Researcher: The target is a DUF6916 family protein from Tistrella mobilis, possibly a single domain of it: MQPDTRTFAIPSASDFESALGTTFVVPGETPDAPIEILTLRRVERRKPSPPAFAEHFSLILRGSRTDVSIDPQMVLLEHETLGVLHLFMSPFGLTPEGLVRYQIVFA

The starting antibody Fv, numbered sequentially along each chain, is: VH: QVQLQESGPGLVKPSQTLSLTCSFSGFSSSSSYYGLGWIRQPSGKGLEWLAHIRLSGTTYYNPSLKSRLTISKDTSKNQVSLKITSVTAADTAVYFCARGAGLPFYFADWGQGTLVTVSS VL: DIQMTQSTSSLSASVGDRVTITCRASQDIGLGVSWYQQKPGKAVKLLIYYLDRLRSGVPSRFSGSGSGTDYTLTISSLQQEDFATYFCLQHLRPRPTFGQGTKLEIK

Structure prediction before any mutation:
Amino acid sequence: MQPDTRTFAIPSASDFESALGTTFVVPGETPDAPIEILTLRRVERRKPSPPAFAEHFSLILRGSRTDVSIDPQMVLLEHETLGVLHLFMSPFGLTPEGLVRYQIVFA
Amino acid sequence: QVQLQESGPGLVKPSQTLSLTCSFSGFSSSSSYYGLGWIRQPSGKGLEWLAHIRLSGTTYYNPSLKSRLTISKDTSKNQVSLKITSVTAADTAVYFCARGAGLPFYFADWGQGTLVTVSS
Amino acid sequence: DIQMTQSTSSLSASVGDRVTITCRASQDIGLGVSWYQQKPGKAVKLLIYYLDRLRSGVPSRFSGSGSGTDYTLTISSLQQEDFATYFCLQHLRPRPTFGQGTKLEIK
């Protein structure tokens, strides 16, 4: 099992706020079908604790499927302008329609 | 199963416009995830990406060729077309259509290619 | 734009050899690399995408690896059908670029 420690420049909270309402795709095992197509619903900023740290924020993403829940794990996320990201994502609830809500937390 | 077939003129005279068509099947035509791209290969040379169109309509062009390229789709016919204006002998190549996947895209399935020769 | 360089244009090998084909990117491209096989008279074939994901139907003797600017395609035990030209592609951002290709020939 390979740990994946490669990180590109991680987008800022501001970058994600500019991407609200846009699509992030979790690729599947083949190029033919993604596992999920997520919509970025919210960027939640939190006040850093003293001494001041870099930005503390979370992404709230909504799934598009009622038959899939992605377990907590590192996922590839494809985005048209933000590129390919590899981030830890976990489910944390359902919408009334049965779509999974996901969270990605940044420090 | 994905199928891609290129159609082109075979021979084009210098200064004319080269028109290519790709007919496709075996994947959804309505998703922003998928698209079709054009790649060319002169004899004995490498692959050069030319253009890509998302089936949602967004277009991308190789910046070195952008002023000469137009990519378009006709989803009712499951076709994507490429036009290259003002051709020269440097445009002689095999032209491939390929299905793009991912955001940003890579090329999951390719046609067999069609040879276009630019000659007087 | 991101450039991809395959400095070795041809490589000779024998059936059974372990072969590596290298590609250098002009900047860190992380997971945004794919590898293609081209044989005369045949459609180009995707082998590997997102650095190390093997396309369904591609033999397990093919593998991809790399980090930063240096990327490799490895064939662990070369077979007769593997003699072909191999291309890398960066797809970290739209406007993908190919390497020049490496032709693998019979020694």

Where does it sit?

Modeller: It covers target strand residues including V25, L76, E78 and H86, the loop from P27 to D32, the turn around E80, and F8 near the N-terminus. The surface mixes hydrophobic side chains with acidic ones. Nothing here is measured: all structures and changes in binding are model predictions.

Researcher: With that design as the reference, what does light-chain Y to D at position 50 do?

Modeller: Predicted binding is much weaker. In the reference, this CDR-L2 tyrosine lies against target P27, L76, E78 and V84 and hydrogen-bonds to E78. The variant has no reliable pose, so its contacts are unknown. Aspartate probably fails to cover the hydrophobic patch and puts a negative charge beside a glutamate.

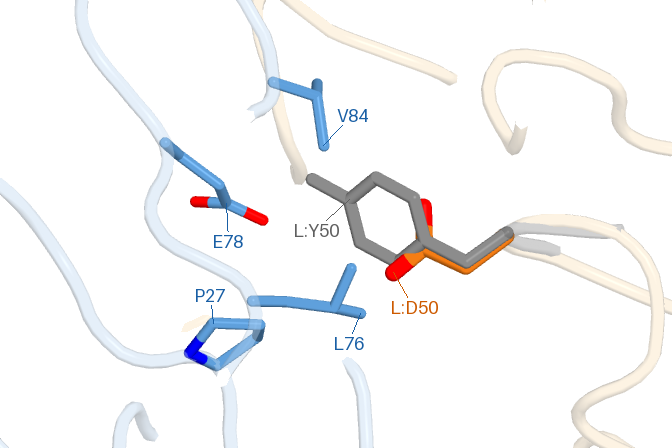
Light-chain Y to D at position 50, overlaid on the earlier pose near target P27, L76, E78 and V84, with the old side chain gray, the new one orange and target residues blue. Each close-up shows one of several predicted models, with close polar atoms joined by dashes; a bond that most other predictions lack is treated as absent in the text.

Researcher: And heavy-chain P to A at position 104?

Modeller: That is predicted to strengthen binding, and the variant becomes the reference. This CDR-H3 residue shifts its contact from target G83 to E78. Heavy-chain L103 loses a backbone hydrogen bond with target H79, but light-chain L92 and R93 gain bonds to the backbone of target V84 and L82, respectively. Removing the rigid proline may let the neighboring loops settle differently.

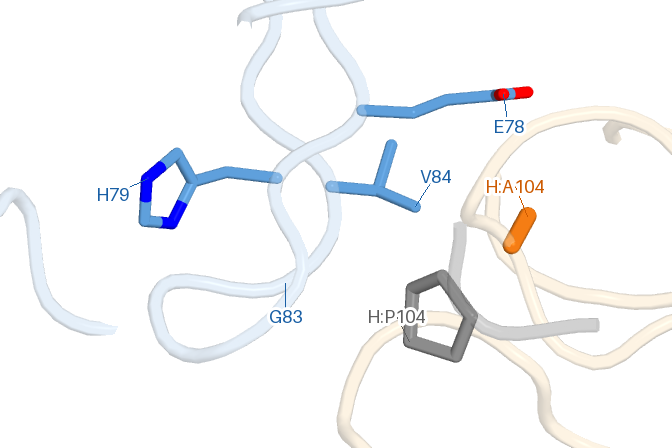
Heavy-chain P to A at position 104, with target E78, H79, G83 and V84.

Researcher: What about light-chain L to F at position 31?

Modeller: Predicted binding is about the same, so the reference stays. In CDR-L1, leucine touches target H86, and phenylalanine reaches L76 as well. There seems to be room for a ring, but little reward for it.

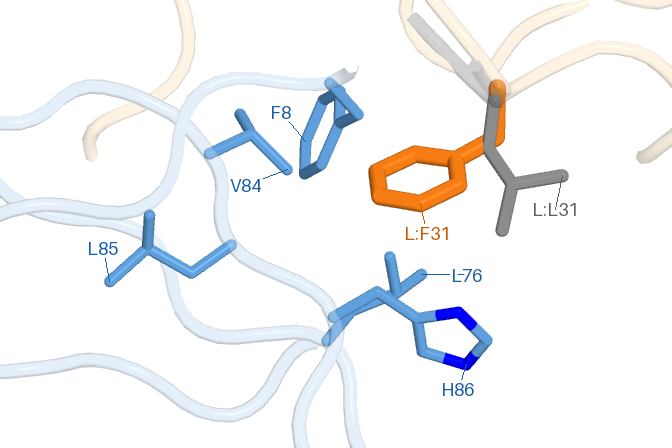
Light-chain L to F at position 31, with target F8, L76, V84 and H86.

Researcher: Light-chain L to I at position 92?

Modeller: The modelled interaction hardly changes, and the edit is not kept. Both isomers contact target F8 and V84 from CDR-L3 and form the same backbone hydrogen bond with V84, a bond that does not involve the side chain.

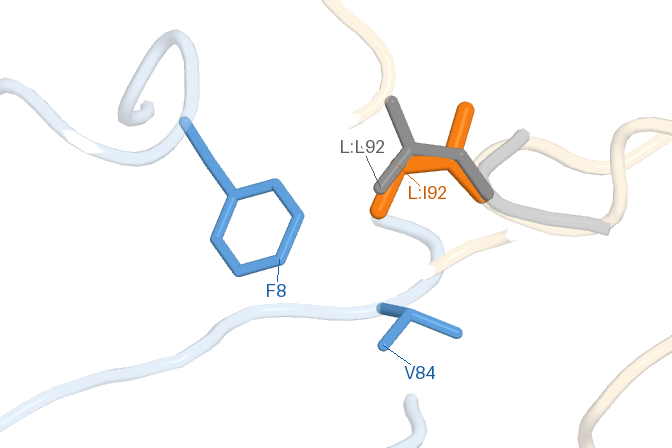
Light-chain L to I at position 92, with target F8 and V84.

Researcher: Suppose that edit comes with heavy-chain Y to F at position 60.

Modeller: The pair is computed to be neutral and is left out. In CDR-H2, heavy-chain Y60 only grazes target E80, while phenylalanine rests against it, so the hydroxyl seems dispensable here. Light-chain I92 holds on to target V84, and light-chain R93 takes over the contact with F8.

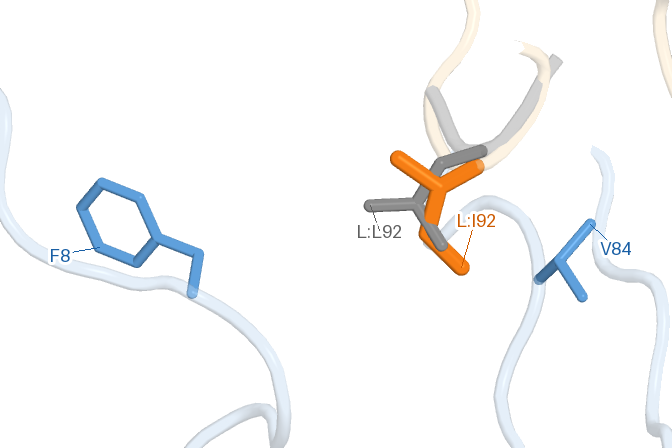
Light-chain L to I at position 92 in the paired variant, with target F8 and V84.

Researcher: How do heavy-chain Y to R at position 33 and L to F at position 103 fare together?

Modeller: They are predicted to diminish binding, so neither stays. The CDR-H1 residue at 33 moves from target P34 to V25. In CDR-H3, F103 retains leucine's contacts with target V25, E78 and H79 and adds E80, while light-chain R93 loses its bond to target L82. The larger ring might disturb the fit, but this variant cannot separate the edits.

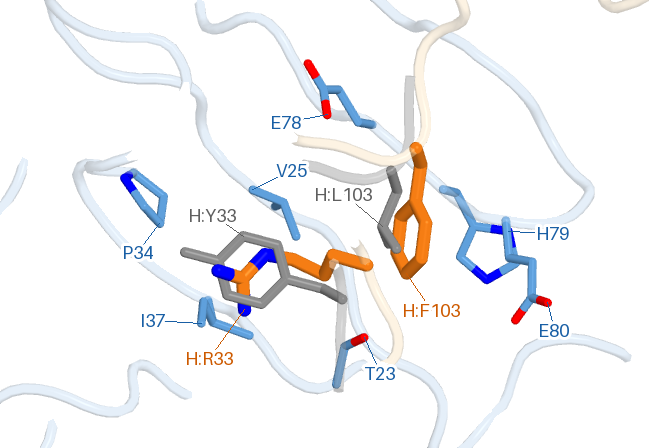
Heavy-chain Y to R at position 33 and L to F at position 103, with target V25, P34, E78, H79 and E80.

Researcher: What of heavy-chain Y to F at position 34, with light-chain P to N at position 94?

Modeller: The modelled interaction gets weaker, and the reference stands. Heavy-chain Y34 hydrogen-bonds to the backbone of target D32, whereas phenylalanine only brushes P31 and D32. In CDR-L3, proline lightly touches target E80, T81 and G83, and asparagine only E80. Either edit, or both, could be responsible.

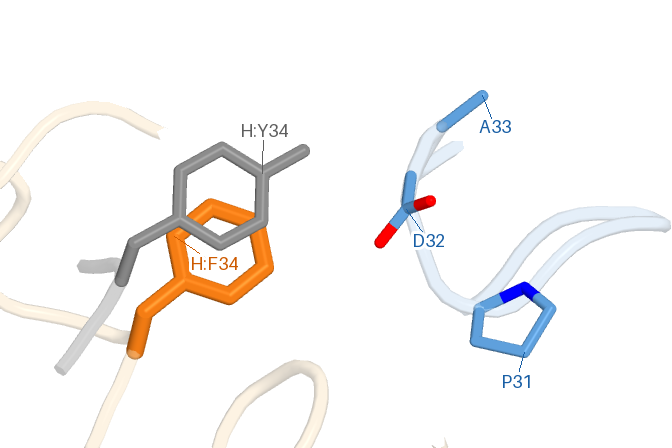
Heavy-chain Y to F at position 34, with target P31, D32 and A33.

Researcher: And light-chain P to F at position 94 alone?

Modeller: It leaves predicted binding essentially level and is not adopted. Phenylalanine finds no lasting contact with the target, which suggests that proline's light touches contribute little.

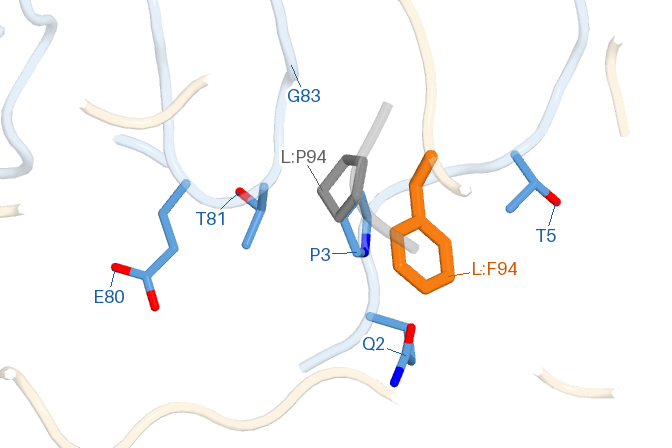
Light-chain P to F at position 94, with target residues including E80, T81 and G83.

Researcher: Heavy-chain L to T at position 103?

Modeller: This is computed to be unfavorable, so leucine stays. Threonine keeps the backbone hydrogen bond to target E78 and adds another bond to that residue, but no longer reaches V25 or H79. The extra polar contact apparently cannot replace leucine's hydrophobic packing.

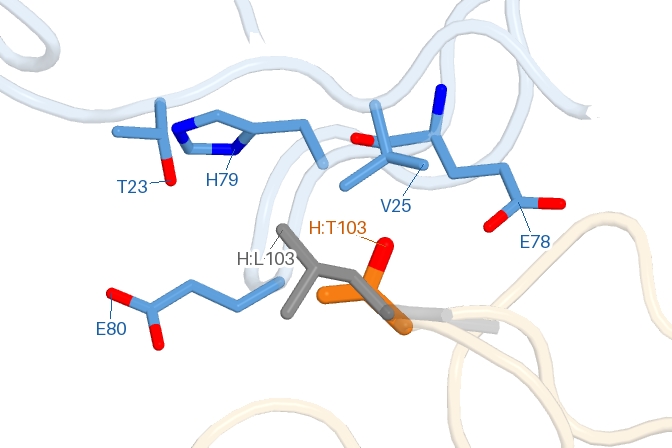
Heavy-chain L to T at position 103, with target V25, E78, H79 and E80.

Researcher: What happens with heavy-chain Y to P at position 34?

Modeller: Predicted binding is little changed, and the reference is retained. Proline gives up the hydrogen bond to target D32 and makes no persistent contact. That bond therefore looks optional, and its loss alone is a poor explanation for the earlier result with phenylalanine here.

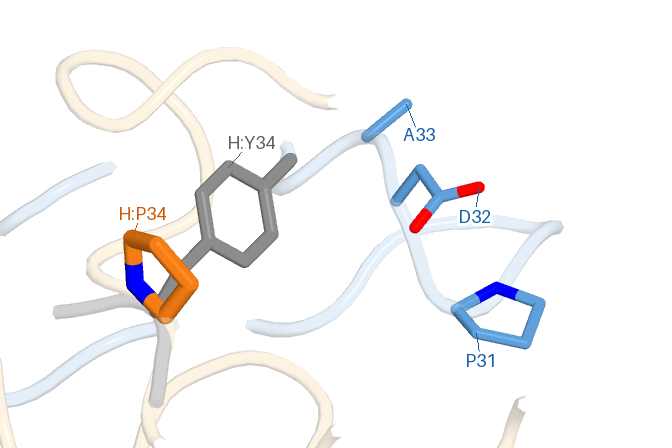
Heavy-chain Y to P at position 34, with target P31, D32 and A33.

Researcher: And heavy-chain A to V at position 108?

Modeller: It is predicted to boost binding, making this the new reference. Both residues meet target P31 from CDR-H3, and the larger valine plausibly fits the proline ring more snugly. Heavy-chain Y60 also gains a bond to the backbone of target E80, while light-chain R55 loses contact with P31. An unfavorable approach of heavy-chain D109 to target D32 disappears, though it also does so in several neutral variants.

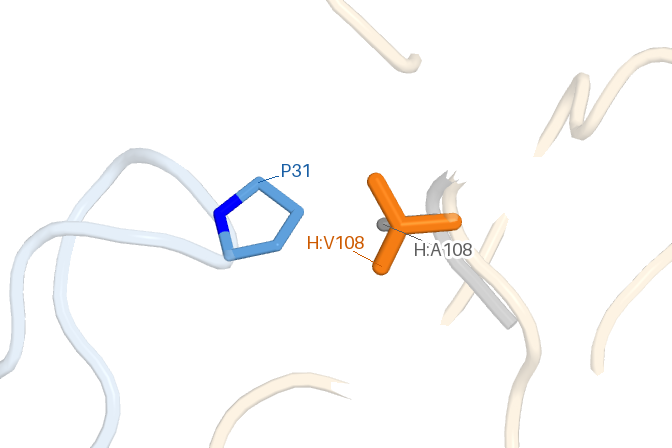
Heavy-chain A to V at position 108, with target P31.

Researcher: How about heavy-chain Y to M at position 33 with Y to W at position 34?

Modeller: There is no appreciable change in predicted binding, and neither is kept. Heavy-chain Y33 now bonds to the backbone of target P31 and touches D32 and P34; methionine instead lies against V25 and P34. Heavy-chain W34 loses tyrosine's faint contact with target D32. This part of CDR-H1 appears tolerant.

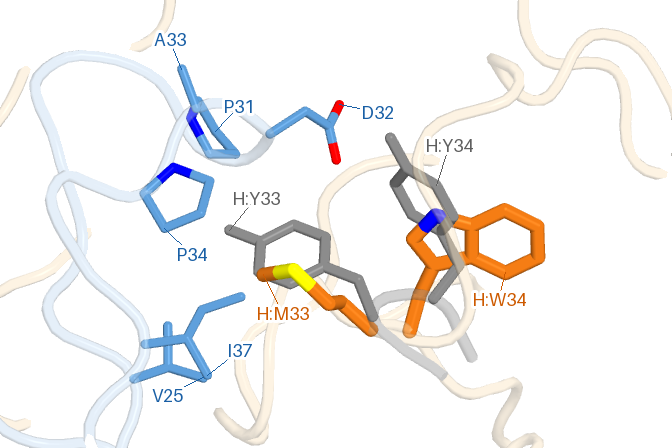
Heavy-chain Y to M at position 33 and Y to W at position 34, with target V25, P31, D32 and P34.

Researcher: Light-chain Y to G at position 49?

Modeller: The modelled interaction gets far weaker, so tyrosine stays. Although a framework residue, it hydrogen-bonds to the backbone of target E29 and presses against P31. Glycine does neither, and light-chain R93 also loses bonds to target A9 and V84. The ring and hydroxyl likely anchor the target loop.

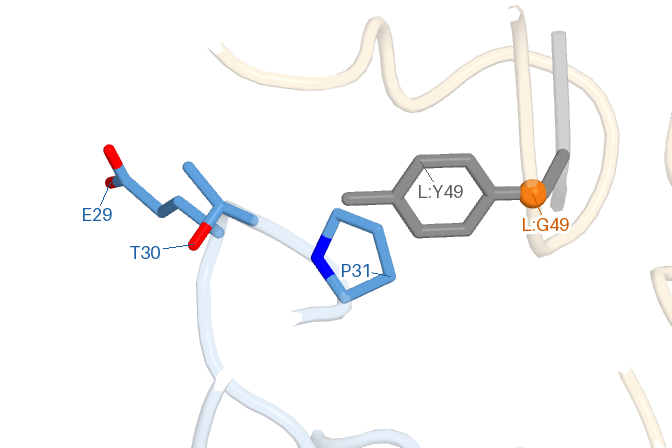
Light-chain Y to G at position 49, with target E29, T30 and P31.

Researcher: What about light-chain Y to L at position 49, plus heavy-chain Y to K at position 106?

Modeller: Together they are predicted to weaken binding sharply and are dropped. Leucine, like glycine, makes no stable target contact. In CDR-H3, lysine trades tyrosine's packing on target P31 for a salt bridge with E78, and light-chain R53 loses its bond to target G28. The shares of the loss are unclear, but the new salt bridge does not rescue a variant missing two rings around P31.

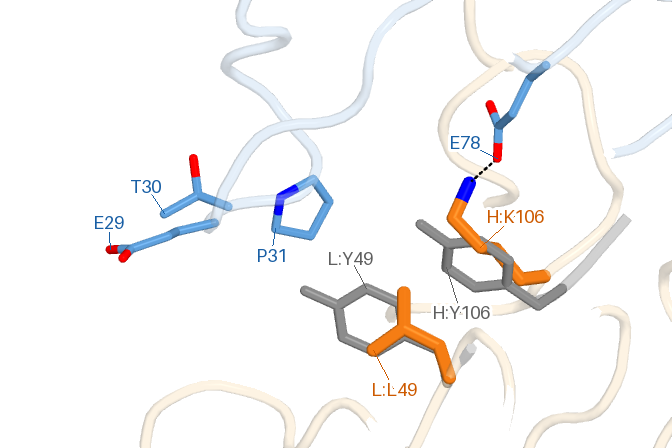
Heavy-chain Y to K at position 106 and light-chain Y to L at position 49, with target E29, T30, P31 and E78.

Researcher: And heavy-chain R to Y at position 99 with light-chain I to V at position 29?

Modeller: Predicted binding is much weaker, leaving the reference in place. Heavy-chain R99, in CDR-H3, forms a salt bridge with target D32, which the uncharged tyrosine scarcely reaches. Neither residue at light-chain position 29 contacts the target consistently. The lost charge pair is a plausible cause, though an indirect effect of valine on CDR-L1 is not excluded.

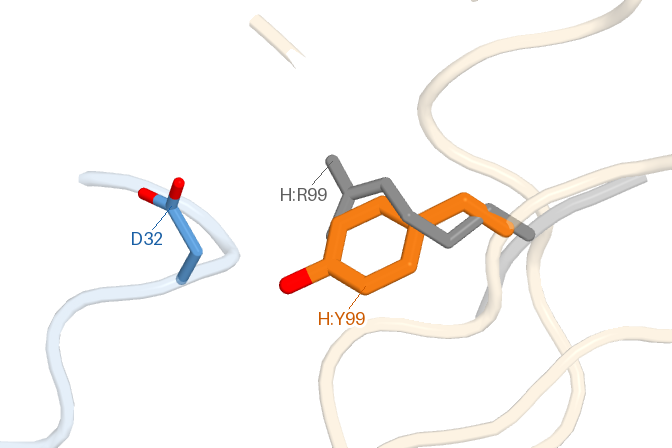
Heavy-chain R to Y at position 99, with target D32.

Researcher: What do light-chain H to F at position 91 and L to I at position 92 give?

Modeller: The pair is computed to be favorable, and both edits enter the reference. Histidine only skims target V84, whereas phenylalanine packs against it, a good match of nonpolar surfaces. Isoleucine preserves the packing and backbone bond with V84 but lets go of target F8. Its earlier neutrality hints that phenylalanine matters more, but the gain is shown only for the pair.

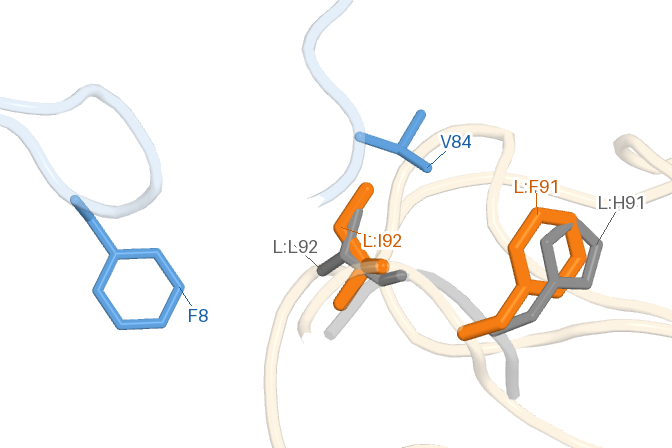
Light-chain H to F at position 91 and L to I at position 92, with target F8 and V84.

Researcher: Heavy-chain Y to R at position 33, on its own?

Modeller: Predicted binding holds steady, so tyrosine remains. It now touches target T23 and I37, while arginine touches P34 and I37. This tolerance suggests heavy-chain F103 was the problem in the earlier pairing, although the reference has since changed.

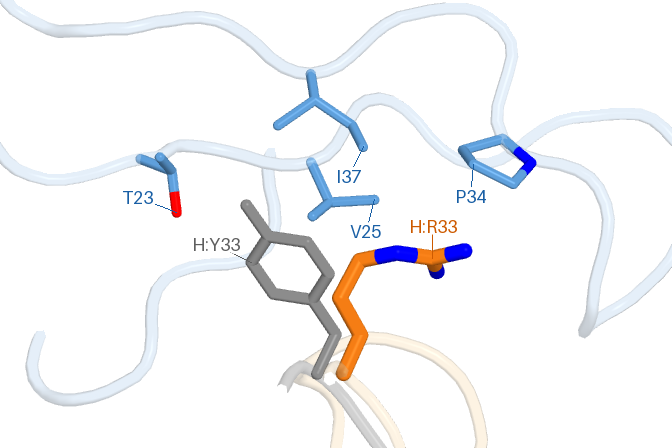
Heavy-chain Y to R at position 33, with target T23, P34 and I37.

Researcher: And light-chain G to A at position 32 with R to Y at position 55?

Modeller: Predicted binding is stronger, and both are carried forward. In CDR-L2, arginine has no sustained target contact, while tyrosine lies against target P31; aromatic rings often pair well with proline. Neither glycine nor alanine at 32 engages the target, though alanine might stiffen CDR-L1. Their separate contributions are unresolved.

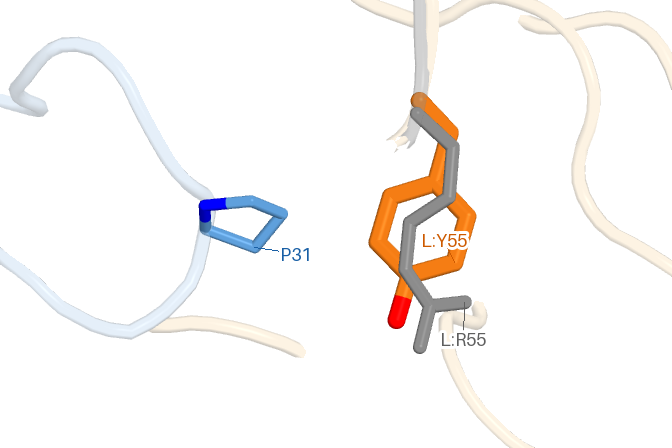
Light-chain R to Y at position 55, with target P31.

Researcher: Which design is best overall?

Modeller: That last variant, whose predicted binding is far stronger than the starting design's, with a confidently modelled interface. It carries heavy-chain A104 and V108 and light-chain A32, Y55, F91 and I92: VH: QVQLQESGPGLVKPSQTLSLTCSFSGFSSSSSYYGLGWIRQPSGKGLEWLAHIRLSGTTYYNPSLKSRLTISKDTSKNQVSLKITSVTAADTAVYFCARGAGLAFYFVDWGQGTLVTVSS VL: DIQMTQSTSSLSASVGDRVTITCRASQDIGLAVSWYQQKPGKAVKLLIYYLDRLYSGVPSRFSGSGSGTDYTLTISSLQQEDFATYFCLQFIRPRPTFGQGTKLEIK

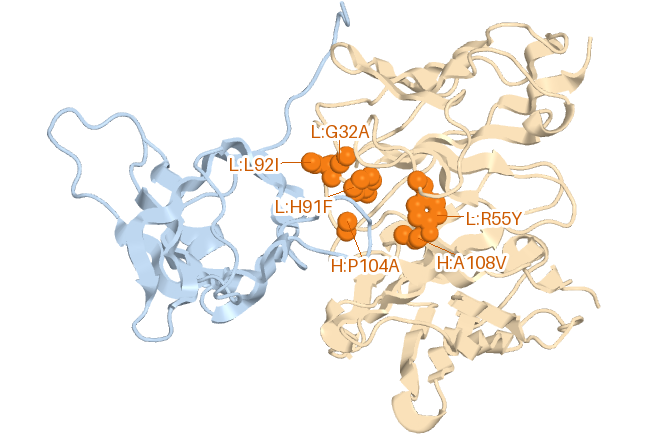
The final complex, with the target pale blue, the binder pale orange and side chains that differ from the start as orange spheres.

Researcher: So what does this target want from a binder?

Modeller: The predictions favor enclosing target P31 with aromatic and small hydrophobic side chains: light-chain Y49 and Y55, and heavy-chain A101, Y106 and V108. Beside them, they appear to favor a positive charge at heavy-chain position 99 for target D32.

Across target V25, L76, E78 and V84, they favor hydrophobic cover with well-placed hydrogen bonds: tyrosine at light-chain 50, leucine at heavy-chain 103, alanine rather than proline at heavy-chain 104, and phenylalanine with isoleucine at light-chain 91 and 92. Heavy-chain 33 and 34 and light-chain 31 and 94 accept some substitutions without predicted gain.

They argue against removing the ring at light-chain 49, placing an acid at light-chain 50, or giving up hydrophobic packing for an extra hydrogen bond or salt bridge to target E78.